The target is a bacterial cupin type-2 domain-containing protein.

Target sequence: MKDNIFSNTPSLITGEIFSELLKCRNVVIQKIVSSDKPDHIIYNQPQDEWVILLQGKATLQLENNIINLTSGDYLFIPANTCHQVTKTSTNPYCIWLAVHINPED

Starting nanobody (VHH), numbered sequentially along the chain: QVQLQESGGGLVQAGGSLRLSCAASGYTVSTQQNAWYRQAPGKEREFVAAIYTDGSTDYADSVKGRFTISRDNAKNTVYLQMNSLKPEDTAVYYCAAYLQEDGGRSRYWGQGTQVTVSS

Computed backbone of the complex, before any changes:
């Protein structure tokens, strides 16, 4: 079924909204909408992650590295790598597409 | 089904103490990141405290030294011990859980519990 990642984007005051777009085999694809007040959370997951910022501006800390992102920027985050979104824009809100890849059994 | 149920809120005099509980079901609290947030009337929801899988904790500056987040793995429950309460601590307190299961990120909120600190 066809859909559009920019459709029905809610307004939020704080935090993020996670929406599953696809779960197929060992891959999960999510839409993420960020407010300008990202949740106070540090991610360190067993999945490899490919993520693209489709809209907005953001700052991501990947271990010791600070990475500034604008629309169209993407990166690969290897499994078991601490990362945190520390800043996200308002007007427009950040919209991300994240691909999480579980290890094969 | 992840569910979070807060309890322990109420009316308390300034300088008093309360302990909030967040009973969790549908996941194991020790394997995920848990947090407390609060929202005062007319204000945005704000971070209060987090406890990470390794047991380390983090706090908002406004509550450091007064509040303590903890968990009881046997009861699958997260706590917020609130001491030296001030009228400014008056808010609805929300338990949050951040899950990384099967490659997807999920965040869950409880329904909240009211804390009112009178002067």

All structures and effects described here come from comparing computational predictions, and none has been measured.

The first mutant, Y98→M in CDR3, ranks far below the starting design for predicted binding. The original tyrosine rests against target D39 and I41 and forms a hydrogen bond with D39. Methionine has neither a ring nor a hydroxyl, and may be too flexible to hold this loop, although the mutant cannot be placed reliably on the target. The starting design remains the running best.

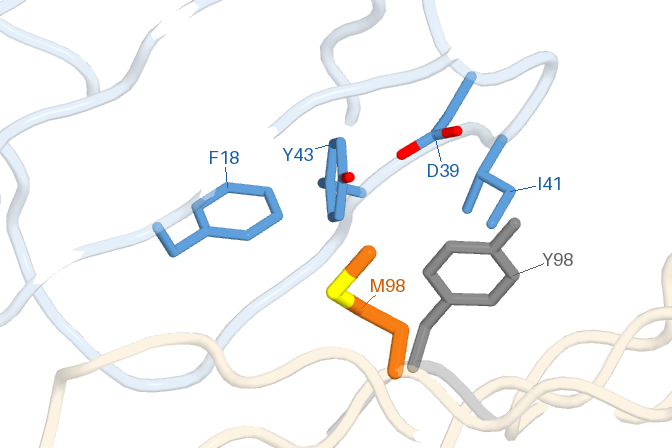
Y98→M beside target F18, D39, I41 and Y43, with the old side chain in gray, the new one in orange and target residues in blue. Here and below, any dashes link polar atoms that lie close in one sampled model; some don't hold up in repeat predictions, and the text doesn't count them.

Incorporating D102→Q + R105→M in CDR3 is predicted to reduce affinity sharply. Binder D102 forms a salt bridge with target K23, while binder R105 pairs with target E49, hydrogen-bonds to H83 and lies against F18, Y43 and H100. No dependable complex emerges for the mutant. Removing both charges is a plausible cause, but their contributions cannot be separated here.

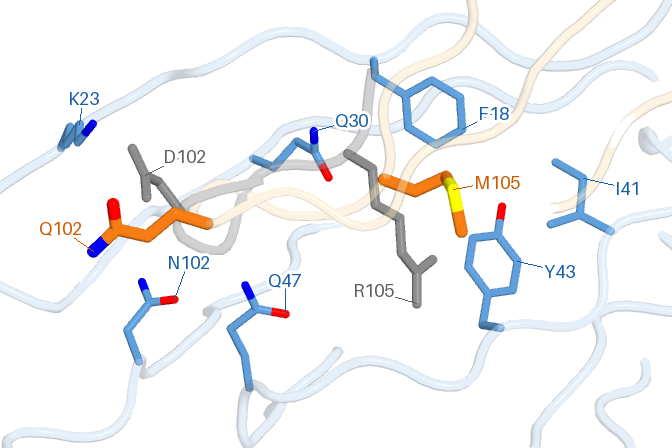
D102→Q + R105→M among target residues including F18, K23, Q30 and Y43.

Following Q33→W + G103→W, in CDR1 and CDR3 respectively, the binder is expected to bind far less tightly. Binder Q33 contacts target I41, and the backbone of G103 hydrogen-bonds to target H100 and N102. Tryptophan may be too bulky at either site, though the mutant's placement is too uncertain to show this.

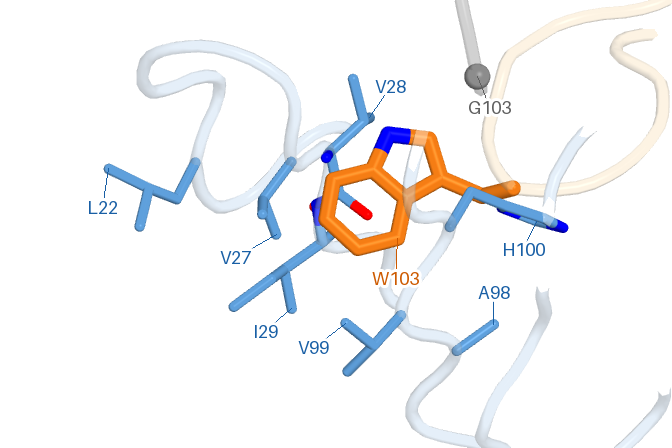
G103→W, with the mutant laid onto the earlier design's pose, near target L22, V28 and H100.

Once D102→N is in the sequence, predicted affinity is lower. Asparagine has nearly the shape of aspartate but lacks the charge that pairs this CDR3 position with target K23. That suggests the salt bridge matters, although there is no reliable model of the new contacts.

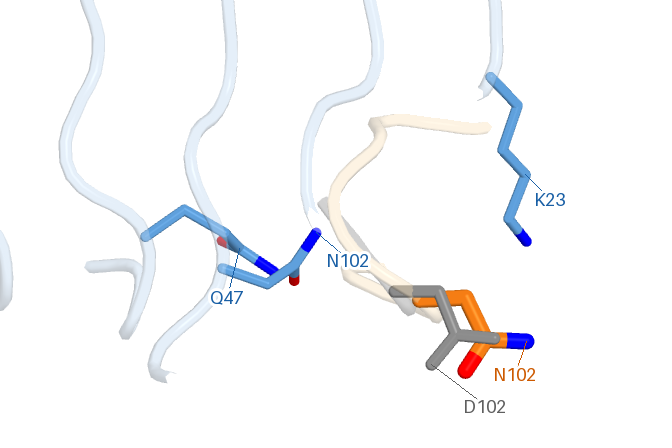
D102→N beside target K23, Q47 and N102.

Benchmarked against the running best, the S106→F mutant ranks far lower for predicted binding. This CDR3 serine only grazes target F18, so lost contacts hardly explain the result, and the phenylalanine mutant has no well-defined binding mode. There may simply be no room for a large ring.

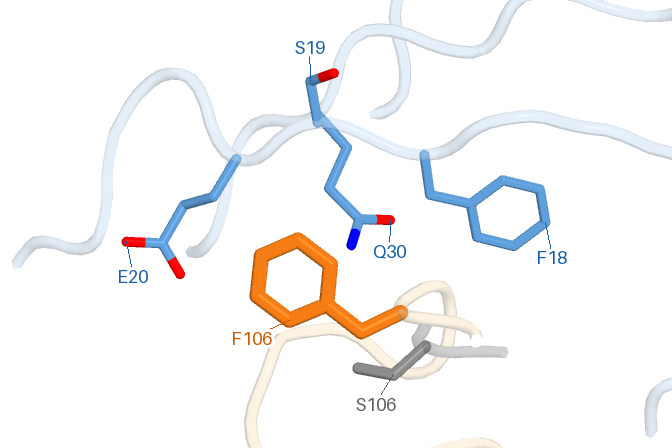
S106→F beside target F18, S19, E20 and Q30.

Incorporating Q33→N + Y98→F is predicted to boost affinity, and this mutant becomes the running best. The shorter N33 in CDR1 eases away from target I41, only brushing I41, I42 and Y43. In CDR3, F98 gives up the hydrogen bond to target D39 but still packs against D39 and I41. Elsewhere, binder Y52 gains a hydrogen bond to the backbone of target I42, and binder R107 settles against target G15 and D39. The pair may let neighbouring residues sit better, but neither substitution can be credited alone.

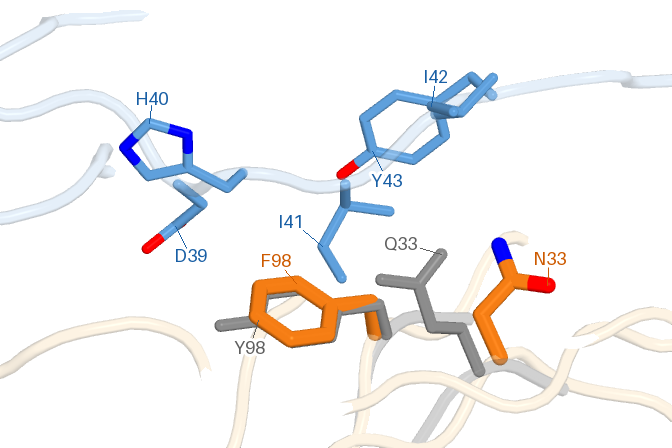
Q33→N + Y98→F along target D39, H40, I41, I42 and Y43.

Following Q100→W in CDR3, the binder is expected to bind less tightly. The glutamine lies against target Q45 and hydrogen-bonds to Q47. Tryptophan covers target Q45 and P46 and bonds to Q47 through its backbone, while binder N33 gains a hydrogen bond to the backbone of target I42. These contacts do not readily explain the decline, though a large aromatic group may suit this polar loop poorly.

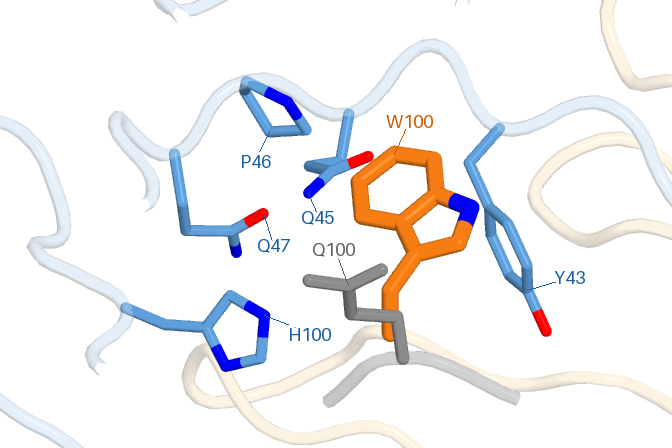
Q100→W beside target Y43, Q45, P46, Q47 and H100.

Once Y52→H is in the sequence, predicted affinity is higher, and the substitution is carried forward. At this CDR2 position, both residues pack against target I41 and I42 and hydrogen-bond to the I42 backbone, so the contacts alone do not account for the gain. The smaller imidazole ring may reach that backbone with a more comfortable geometry.

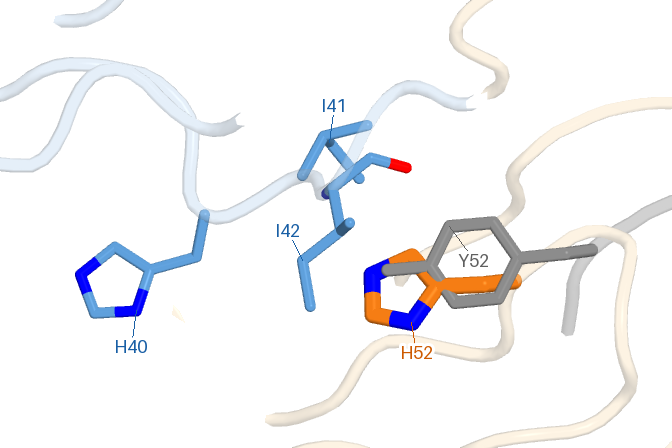
Y52→H beside target H40, I41 and I42.

Benchmarked against this updated running best, D102→N ranks lower for predicted binding. The salt bridge with target K23 gives way to glancing contacts with target K23, V28, Q47 and N102. Binder Q100 also trades its hydrogen bond to target Q47 for one to the N44 backbone, and binder R107 leaves target G15. The same result in two backgrounds supports a role for the negative charge.

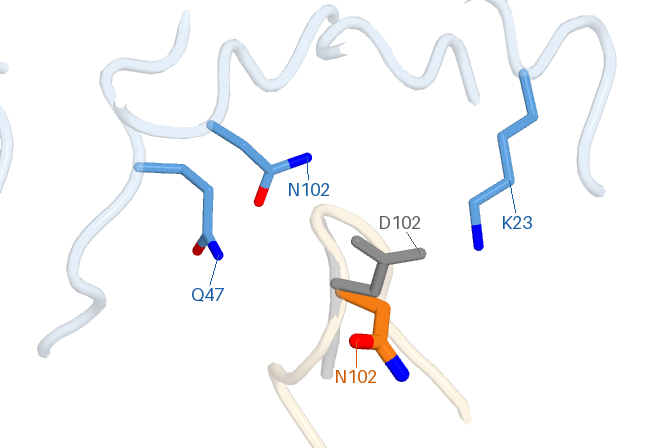
D102→N with target K23, Q47 and N102.

Incorporating R105→Y + S106→D in CDR3 is predicted to reduce affinity. Tyrosine keeps the arginine's hydrogen bonds and packs more widely, reaching target I32, E49 and H100, but the salt bridge with E49 becomes a hydrogen bond. Binder D106, like the serine, only skims target F18. The hydrogen bonds from binder Q100 to target Q47 and from binder G103 to target H100 disappear. The extra packing apparently cannot offset these losses, though either substitution could be responsible.

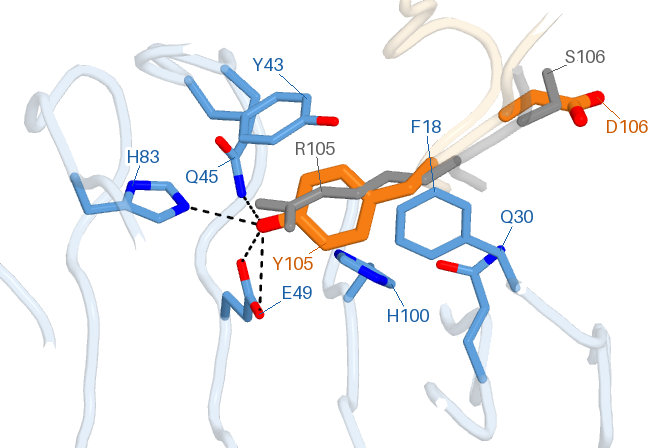
R105→Y + S106→D among target residues including F18, Y43, E49 and H83.

Following F98→L, the binder is expected to hold the target less tightly. Leucine still contacts target D39 and I41, but binder R107 loses both its packing against target G15 and its hydrogen bond to the E16 backbone. The flat ring at binder position 98 may therefore support other parts of CDR3 in a way that a branched aliphatic chain does not.

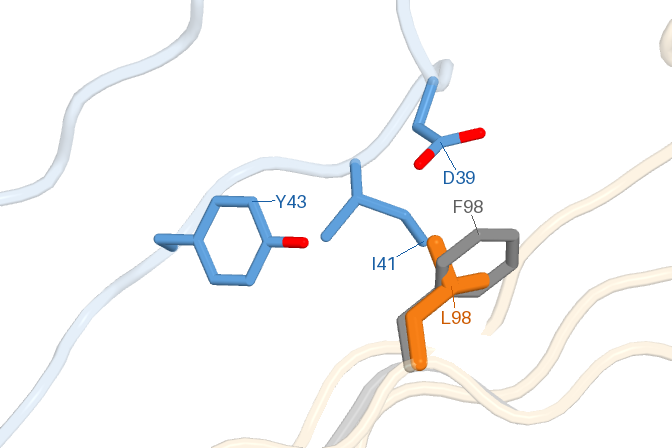
F98→L beside target D39, I41 and Y43.

Once A35→L + G103→H are in the sequence, predicted affinity is far lower. In CDR1, leucine makes fuller contact with target I41 than alanine does. In CDR3, histidine loses the glycine's backbone hydrogen bond to target H100 and only lightly touches E20, K23, V28 and Q30. A side chain here may prevent the loop's close approach, although crowding by the leucine cannot be excluded.

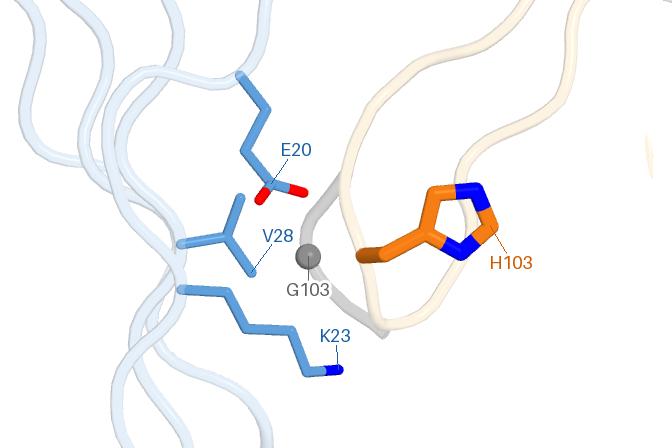
G103→H, with the old binder laid onto the new pose, near target E20, K23 and V28.

Against the running best, the Q100→W + G103→W mutant ranks far lower for predicted binding. Binder W100 lies against target Y43 and Q45 without the hydrogen bond to Q47, and binder W103 meets target E20 but loses the backbone bond to H100. Framework Y37 gains a hydrogen bond to target D39. Since Q100→W alone is less damaging in an earlier background, replacing the glycine probably adds to the penalty.

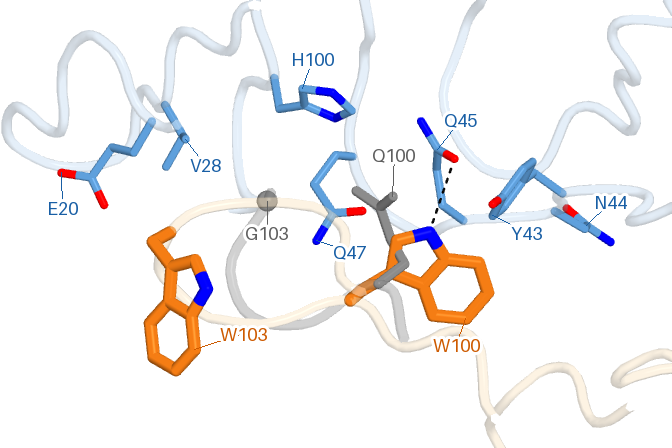
Q100→W + G103→W among target residues including E20, Y43, Q45 and H100.

Incorporating S106→G + R107→K in CDR3 is predicted to reduce affinity. Lysine retains the salt bridge with target D39 and the hydrogen bond to the E16 backbone, while its packing shifts from G15 to F18. Glycine, like serine, scarcely meets target F18. New hydrogen bonds join binder Y37 to target D39 and the binder E101 backbone to target Q47, but binder G103 loses its bond to target H100. An additional glycine may loosen the loop, though this pair alone cannot establish that.

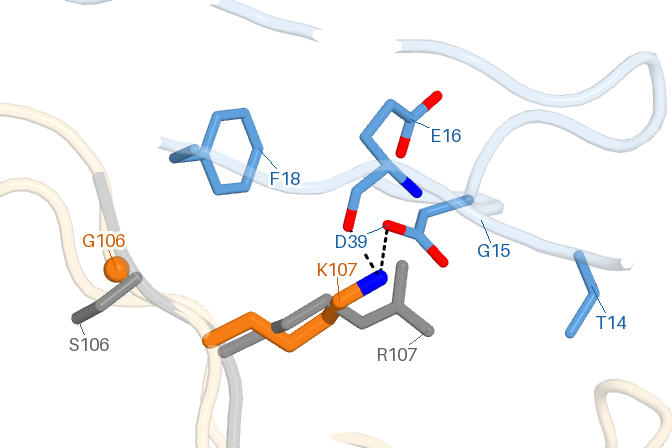
S106→G + R107→K beside target T14, G15, E16, F18 and D39.

Following N33→P in CDR1, the binder is expected to bind far less tightly. Both residues contact target I41 in this background, and binder Y37 gains a hydrogen bond to target D39, so the contacts leave the loss unexplained. Proline restricts the backbone and removes its amide hydrogen, which may disturb the local fold.

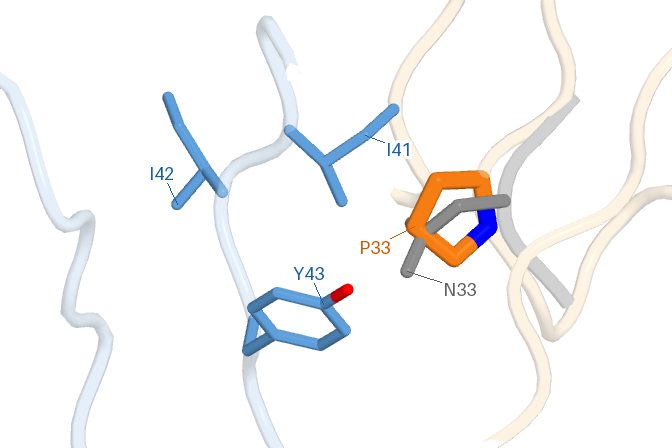
N33→P beside target I41, I42 and Y43.

Once F98→G is in the sequence, predicted affinity is far lower. Glycine removes the whole side chain that rests on target D39 and I41, and the mutant yields no trustworthy bound structure. Together with the methionine and leucine results, this points to a preference for an aromatic ring at this CDR3 position.

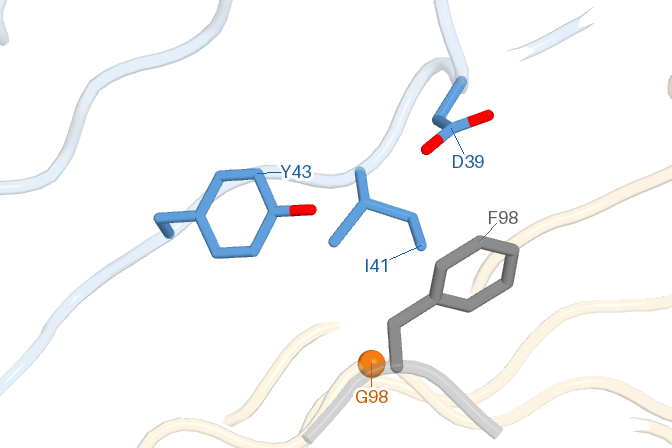
F98→G beside target D39, I41 and Y43.

Benchmarked against the running best, R107→K alone ranks higher for predicted binding and is carried forward. Lysine preserves the salt bridge with target D39 and the hydrogen bond to the E16 backbone, and lies against F18 instead of G15. Its aliphatic stem may find a better partner in that aromatic ring. The result also implicates S106→G in the decline of the earlier double mutant.

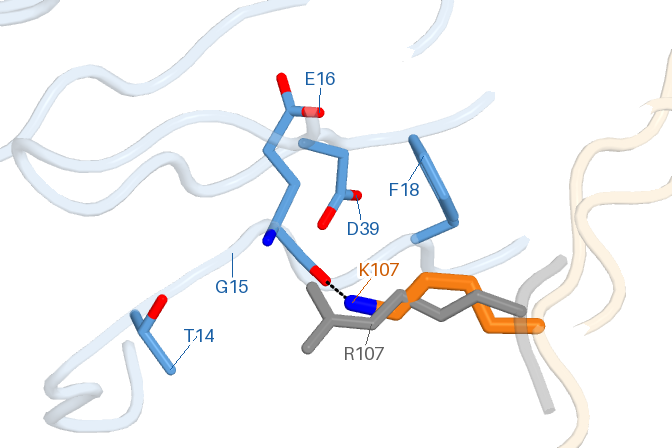
R107→K beside target T14, G15, E16, F18 and D39.

Incorporating A50→G + D102→L is predicted to reduce affinity sharply. Binder A50, in CDR2, makes only marginal contact with target H40 and I41, whereas D102 supplies the salt bridge to target K23 and a backbone hydrogen bond to target N102. The mutant's position on the target is unresolved. Loss of the charge fits the asparagine results, but the glycine may contribute by making CDR2 less rigid.

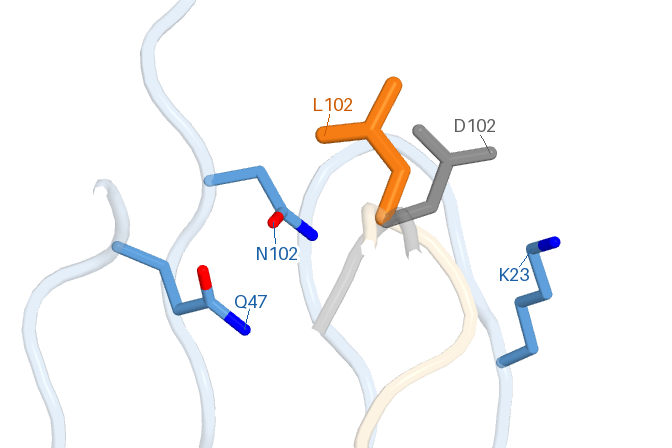
D102→L beside target K23, Q47 and N102.

Following R105→I in CDR3, the binder is expected to bind far less tightly. Isoleucine keeps the packing against target F18 and Y43 and the backbone hydrogen bond to Q30, but loses the salt bridge with E49 and the hydrogen bonds to Q45 and H83. A new bond from binder Y37 to target D39 does not compensate. Much of the arginine's value therefore seems to lie in its charged, hydrogen-bonding tip.

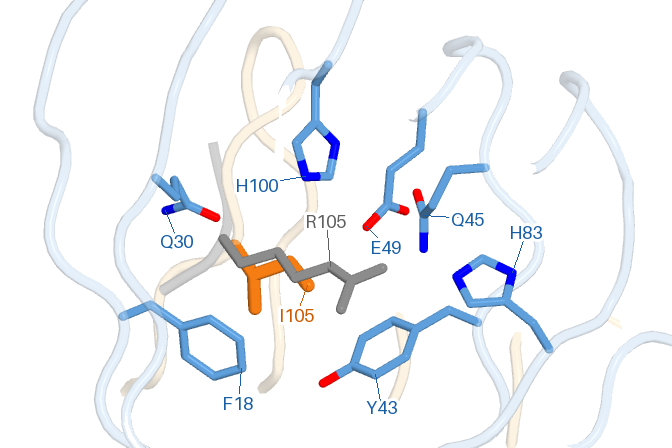
R105→I among target residues including F18, Y43, Q45, E49 and H83.

The best design overall carries Q33→N + Y52→H + Y98→F + R107→K. It ranks far above the starting design for predicted binding, and its interface is modelled with moderate confidence.

Final sequence: QVQLQESGGGLVQAGGSLRLSCAASGYTVSTQNNAWYRQAPGKEREFVAAIHTDGSTDYADSVKGRFTISRDNAKNTVYLQMNSLKPEDTAVYYCAAFLQEDGGRSKYWGQGTQVTVSS

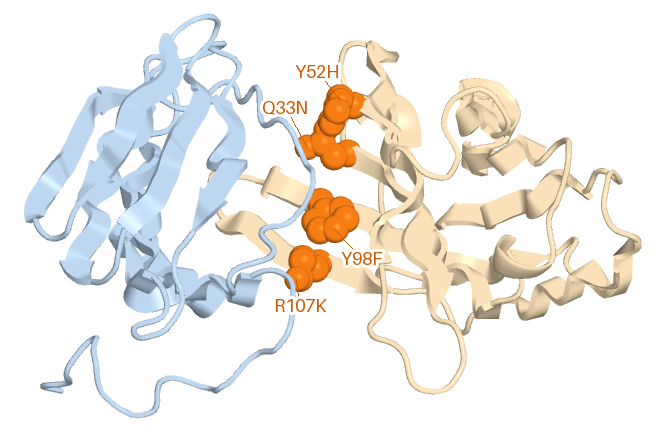
The whole final complex, with the target in pale blue, the binder in pale orange and the side chains that differ from the start as orange spheres.

Against this target, the predictions favor a CDR3 with complementary charges: aspartate at binder position 102 for target K23, arginine at 105 for target E49 and nearby Q45 and H83, and lysine in preference to arginine at 107 for target D39 and F18. The same loop does best with an aromatic ring at 98 against target D39 and I41, glutamine at 100 beside target Q45 and Q47, and serine at 106. Glycine at 103 appears to let the backbone reach target H100, although it is only ever replaced alongside another substitution.

Outside CDR3, the predictions favor modest side chains along target I41 and I42, namely histidine at binder position 52 and asparagine at 33, the latter introduced only together with F98. Framework E44 pairs with target K37 and framework F47 rests on target H40, but neither is varied. The changes to avoid, on these predictions, are neutralizing binder position 102 or 105, removing the ring at 98, adding bulk at 100, 103 or 106, and placing proline at 33 or glycine at 106. Broader packing is not expected to make up for a lost charge pair or a displaced CDR3 backbone.